Engineer: The target is a helix-turn-helix type 11 domain-containing protein from the Terrabacteria group, with this sequence: MDGGEDAQGANDDISKCNNCTLDCTLEELTLLRLLVSEPTMTQKQLAEALGVSERTVKTRTVDLQTRQLLHREGGRRNGRWVVPSVVQDELGVAG

The starting nanobody, numbered sequentially along its chain, is: EVQLVESGGGVVQPGGSLRLSCVASRITEELLAMAWYRQTPGNQRDWLATISNKGNAVYADSVKGRFTVSRDNAKNTVYLQMNSLRPEDTALYYCRDMTYGYWGQGTLVTVSS

How does it sit?

Analyst: All structures and binding effects here are computed estimates, untested by experiment. The binder's CDR1 rests L32 against target E27. CDR2 covers target L34, Q45 and the stretch from E48 to G51, while CDR3 lies along the helix bearing target L26, R33 and L34. In the framework, Y37 hydrogen-bonds to target S37, and W47 leans on target E38 and M41. Each step is compared with the template, the best design so far.

Engineer: Does K54G in CDR2 help or hurt?

Analyst: It is predicted to hurt. The lysine lies against target G51 and hydrogen-bonds to its backbone, whereas glycine makes no lasting contact. A new backbone hydrogen bond from binder M98 to target R33 apparently fails to compensate.

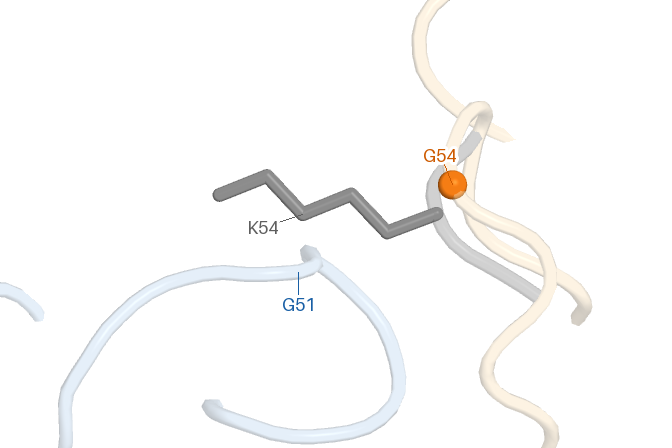
K54G near target G51, with the old side chain gray, the new one orange and the target blue. Here and below, any dashes link polar atoms that lie close in one sampled model; the text follows the consensus of the predictions, so the two can differ.

Engineer: Does the variant with E29Y and A33F in CDR1 bind more or less avidly?

Analyst: Far less avidly, by prediction. Originally E29 grazes target L26, and A33 grazes target T30 and A49. With both aromatic rings, no reliable pose emerges. Crowding is plausible, but neither substitution can be singled out.

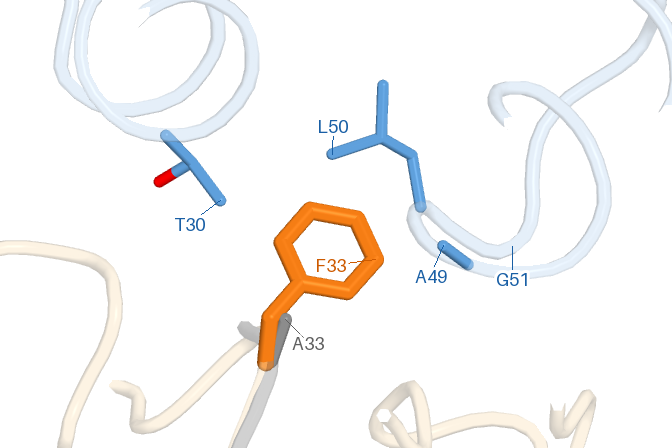
A33F laid onto the earlier pose, with target T30, A49, L50 and G51.

Engineer: Is the binder improved by V58A in CDR2?

Analyst: It appears not; modelled binding worsens sharply. Valine spans target Q45, E48 and A49, while alanine reaches only A49. Binder N56 also replaces K54 in packing against target G51. The branched side chain probably fills space that a methyl group cannot.

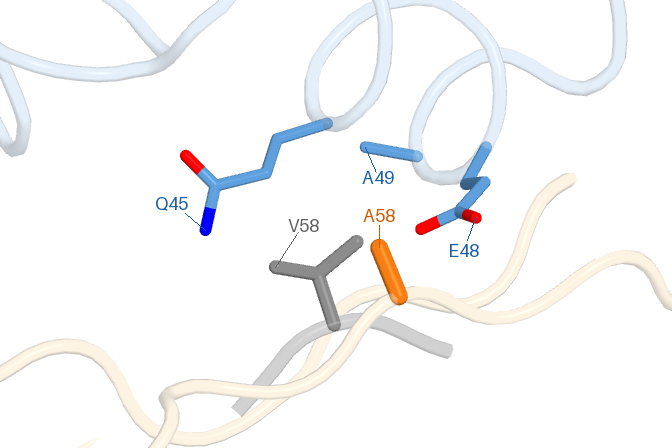
V58A beside target Q45, E48 and A49.

Engineer: Does Y102W in CDR3 cost us any binding?

Analyst: No, predicted binding holds about level. Tyrosine only brushes target A94, and tryptophan finds no stable partner, suggesting a peripheral position. Without a gain, the template stays.

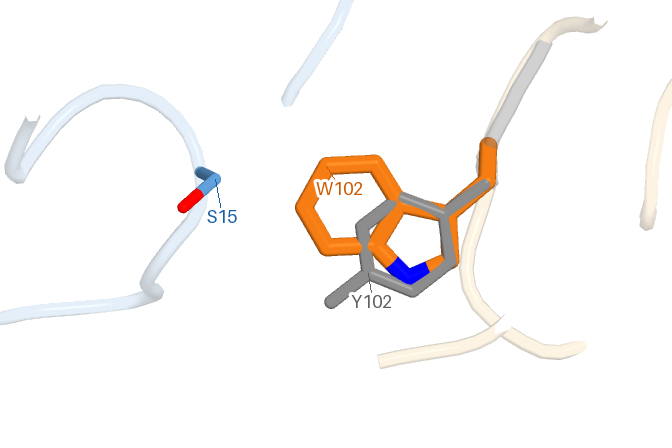
Y102W with target S15, the old binder laid onto the new pose.

Engineer: With K54G and N56Y in CDR2, does the variant hold on as well as before?

Analyst: No, it is expected to hold far less well. The template's K54 bonds to target G51 and its N56 rests on target E48, but the variant has no dependable placement. K54G alone does less damage, so tyrosine seems to add to it.

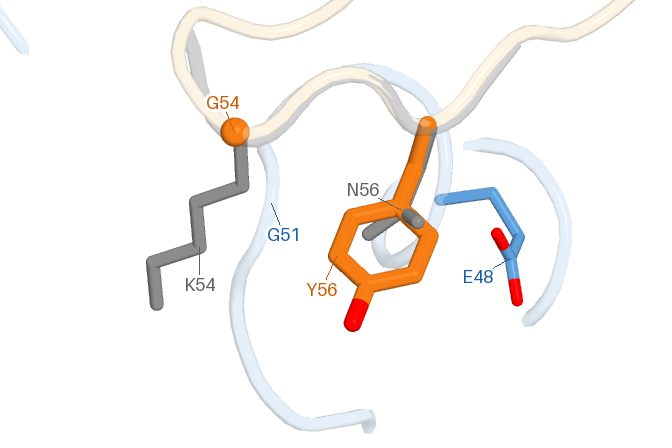
N56Y and K54G laid onto the earlier pose, with target E48 and G51.

Engineer: Do S52G in CDR2 and T99K in CDR3 do anything to binding?

Analyst: Yes, they greatly weaken it in the prediction. S52 sits against target L50, while T99 touches target L26 and makes a backbone hydrogen bond to target R33. The variant's pose is uncertain. Glycine may loosen CDR2, or lysine may suit the positive neighborhood of R33 poorly.

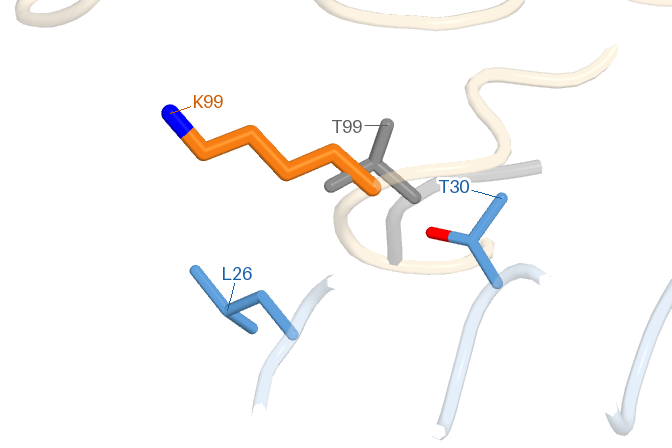
T99K beside target L26 and T30.

Engineer: Does T50Q in CDR2 help or hurt?

Analyst: It hurts predicted binding badly. Threonine nestles against target L34 and A49, and glutamine yields no convincing complex. A longer polar side chain probably fits poorly against that nonpolar patch.

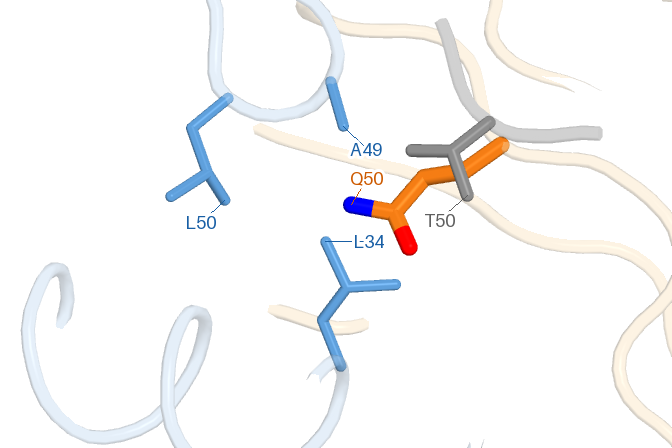
T50Q beside target L34, A49 and L50.

Engineer: Does T99I make binding more or less avid?

Analyst: Much less avid, as modelled. Threonine contacts target L26 and R33, whereas the isoleucine variant cannot be placed reliably. Both side chains are branched, so the lost hydroxyl or the added bulk may be responsible.

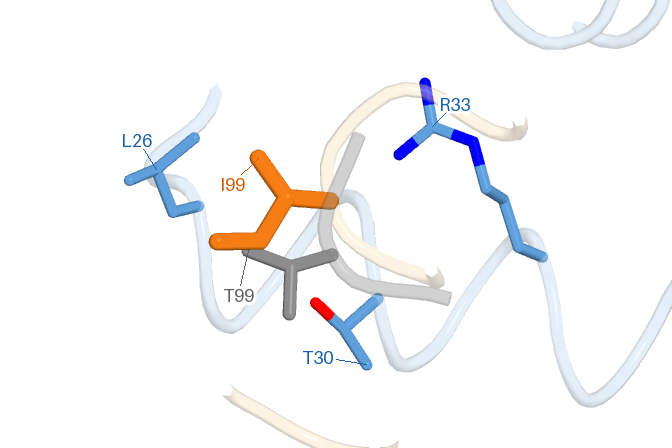
T99I laid onto the earlier pose, with target L26, T30 and R33.

Engineer: Is the binder improved by R96H in CDR3?

Analyst: It appears not; computed binding worsens. Histidine removes a positive charge close to target R33 and hardly reaches that residue, while binder M98 gains a backbone hydrogen bond to it. Both sound favorable, so the contacts leave the loss unexplained.

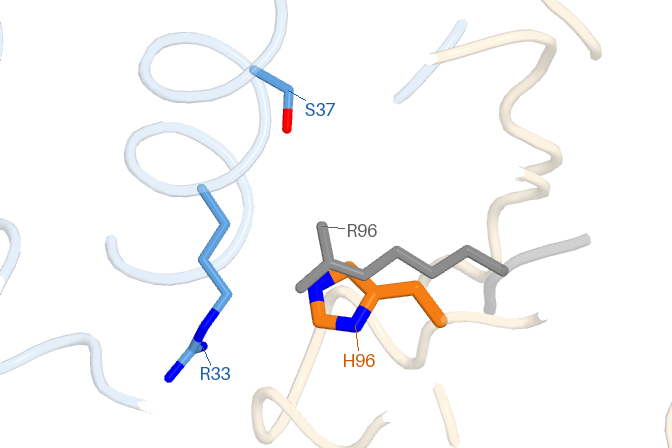
R96H beside target R33 and S37.

Engineer: Do I51V in CDR2 and Y102S in CDR3 cost us anything?

Analyst: No, they gain predicted binding, and both enter the template. Valine skims target A49 just as isoleucine does, and serine gives up tyrosine's faint contact with target A94. These contacts do not explain the gain, and neither substitution can take the credit alone.

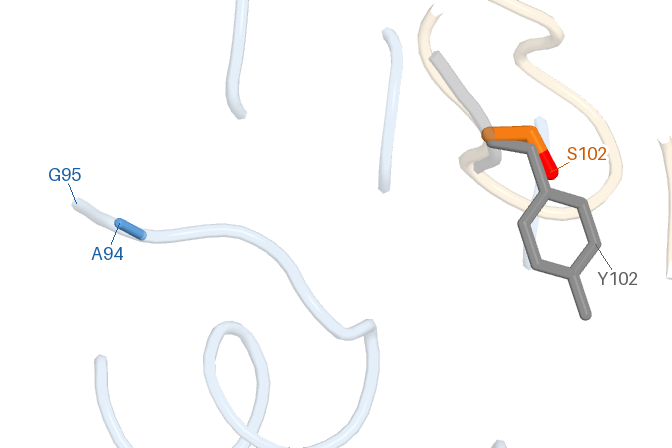
Y102S near target A94 and G95.

Engineer: With S52F and V58S, does the variant hold on as well?

Analyst: No, its predicted hold is far weaker. In this template S52 meets target L50, and V58 meets target Q45 and A49. The variant finds no trustworthy pose. Phenylalanine could crowd the site, and serine, like alanine earlier, could leave position 58 underfilled.

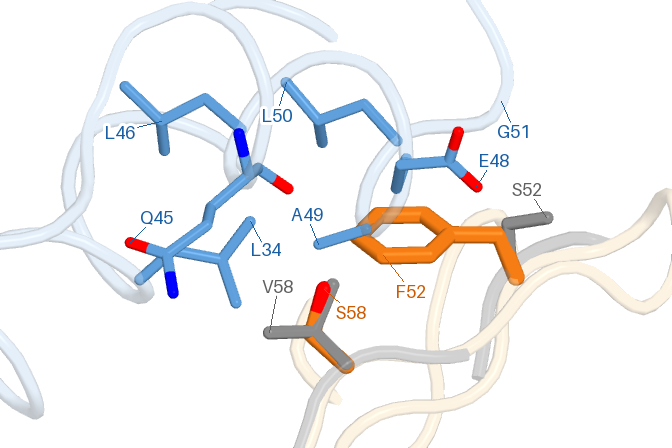
S52F and V58S laid onto the earlier pose, with target L34, Q45, L46 and E48 through G51.

Engineer: Do V51I and S52H do anything to binding?

Analyst: Yes, they weaken modelled binding severely. The template's light touch from V51 to target A49 and its packing of S52 on target L50 give way to an uncertain pose. The starting design docks with isoleucine, which casts suspicion on the histidine ring, though it is not tested alone.

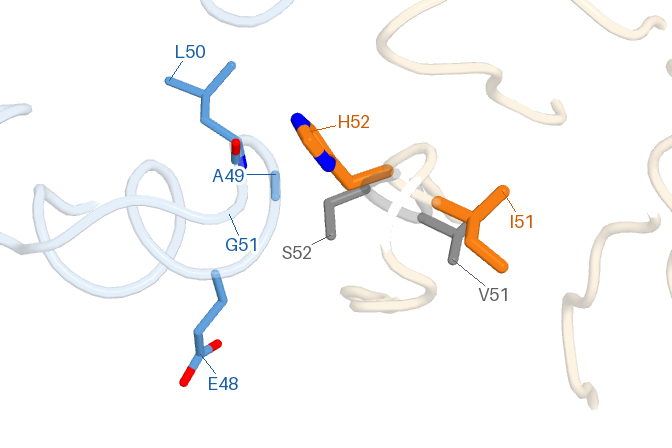
S52H and V51I beside target E48 through G51.

Engineer: Do L32V in CDR1 and T50P help or hurt?

Analyst: Together they are predicted to hurt. Leucine covers target L26 and E27, while the shorter valine covers E27 and T30. Proline keeps threonine's contacts with target L34 and A49. New hydrogen bonds join binder W47 to target E38, and the backbones of binder S52 and target A49. Losing L26 or stiffening the backbone with proline may outweigh them.

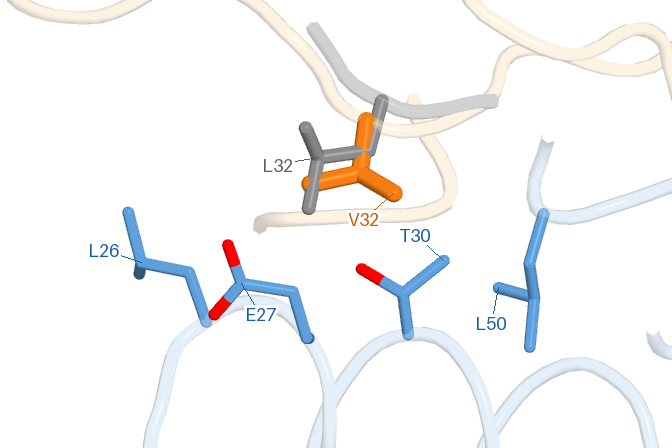
L32V beside target L26, E27, T30 and L50.

Engineer: Does the K54H variant bind more or less avidly?

Analyst: Far less avidly, according to the prediction. Histidine still lies against target G51 but loses the hydrogen bond. This comes despite binder W47 reaching target S37 and M98 gaining a backbone bond to target T30. Glycine loses the G51 bond too, suggesting that lysine's long-reaching donor matters.

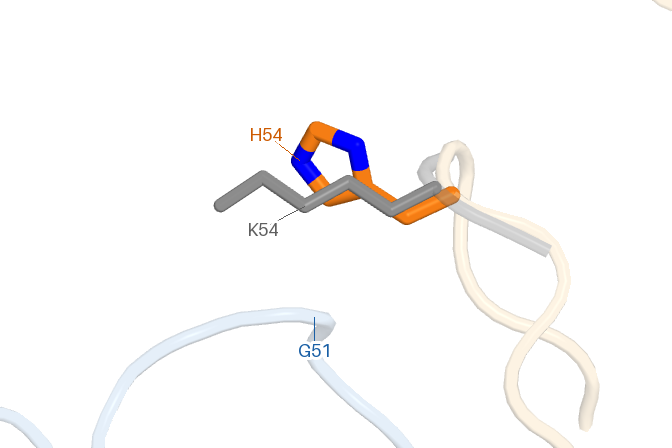
K54H beside target G51.

Engineer: Is the binder improved by L32H and T99W?

Analyst: It appears not; predicted binding drops steeply, and the binder docks differently. Position 32 leaves target L26 and E27 to hydrogen-bond with target E90. Position 99 leaves target L26 and R33 for L22, D23 and E90, bonding backbone to backbone with D23. The original arrangement may not accommodate these rings.

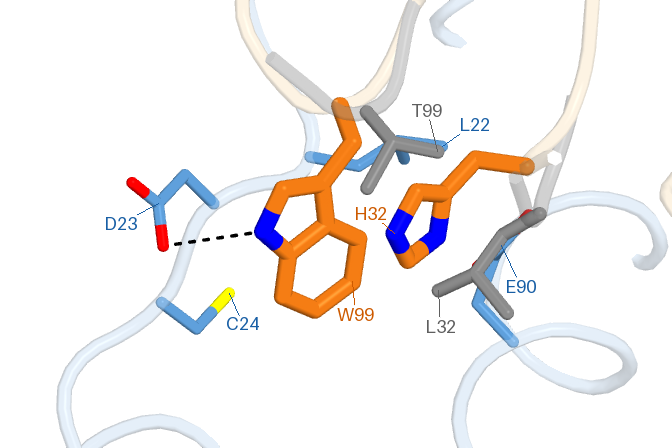
T99W and L32H with target L22, D23, C24 and E90, the old binder laid onto the new pose.

Engineer: Does A33L cost us any binding?

Analyst: No, computed binding improves, and leucine joins the template. Alanine scarcely reaches target T30 and A49, whereas leucine packs against T30 and L34, probably filling a nonpolar gap. CDR2 adjusts: T50 releases target A49, V58 releases target Q45, and N56 moves from target E48 to G51.

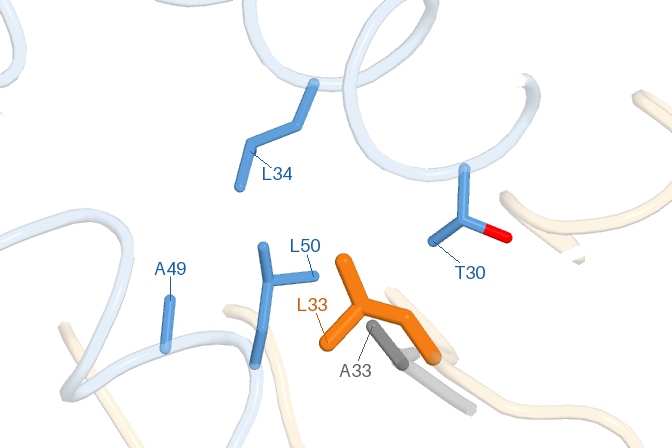
A33L beside target T30, L34, A49 and L50.

Engineer: With L33F, does the variant hold on as well?

Analyst: No, it is expected to hold much less well. Phenylalanine keeps target T30 and L34 and adds A49 and L50, but the pose shifts. Binder E29 loses target L26, and L32 loses target L26 and E27. The ring seems to overfill the gap and displace CDR1.

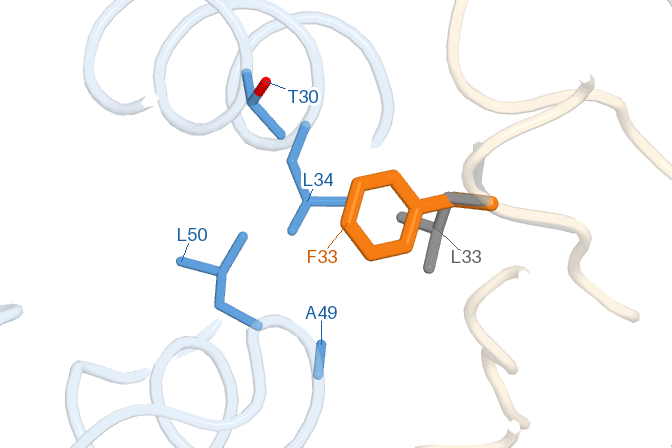
L33F with target T30, L34, A49 and L50, the old binder laid onto the new pose.

Engineer: Does G101L in CDR3 do anything to binding?

Analyst: Yes, it greatly weakens predicted binding. Glycine just skirts target R33, and leucine leaves no credible pose. The loop may need glycine's flexibility or lack room for a side chain.

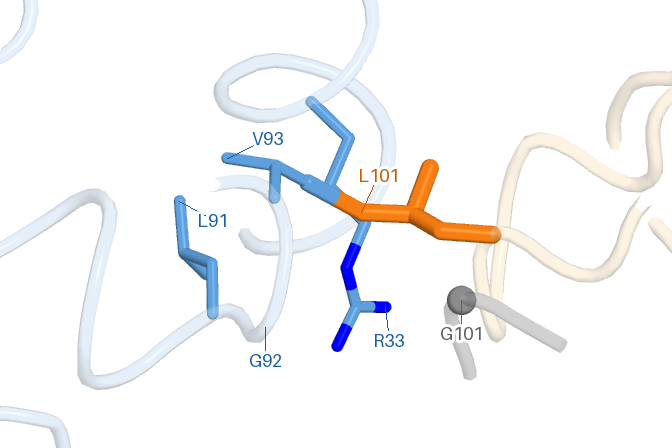
G101L beside target R33, L91, G92 and V93.

Engineer: Which design is best overall?

Analyst: The one carrying A33L, I51V and Y102S, with a confidently modelled interface and far better predicted binding than the start: EVQLVESGGGVVQPGGSLRLSCVASRITEELLLMAWYRQTPGNQRDWLATVSNKGNAVYADSVKGRFTVSRDNAKNTVYLQMNSLRPEDTALYYCRDMTYGSWGQGTLVTVSS

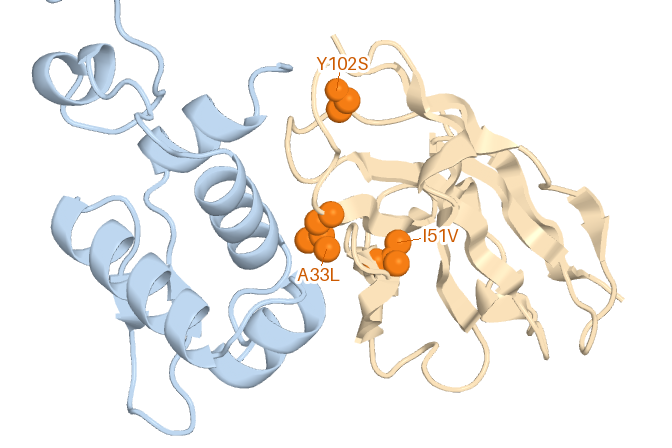
The final complex, with the target pale blue, the binder pale orange and the changed side chains as orange spheres.

Engineer: What does this target want from a binder?

Analyst: The predictions favor close, moderately sized packing along the target helix from L26 to L34. Binder L33 fills in against T30 and L34, while L32 covers L26 and E27. From CDR3, M98, T99 and Y100 line that helix, with T99 hydrogen-bonding to T30, and both T99 and Y100 making backbone bonds to R33.

Around target E48 to G51, they favor lysine at binder position 54 as a donor to the backbone, valine at 58, and probably a small serine at 52. Framework Y37 and W47 retain their contacts with target S37, E38 and M41, though neither is varied. Position 102 appears tolerant.

They disfavor phenylalanine at 33, glutamine at 50, shrinking 58, isoleucine at 99 and leucine at 101. They also favor keeping R96 over histidine, despite the like charge on target R33.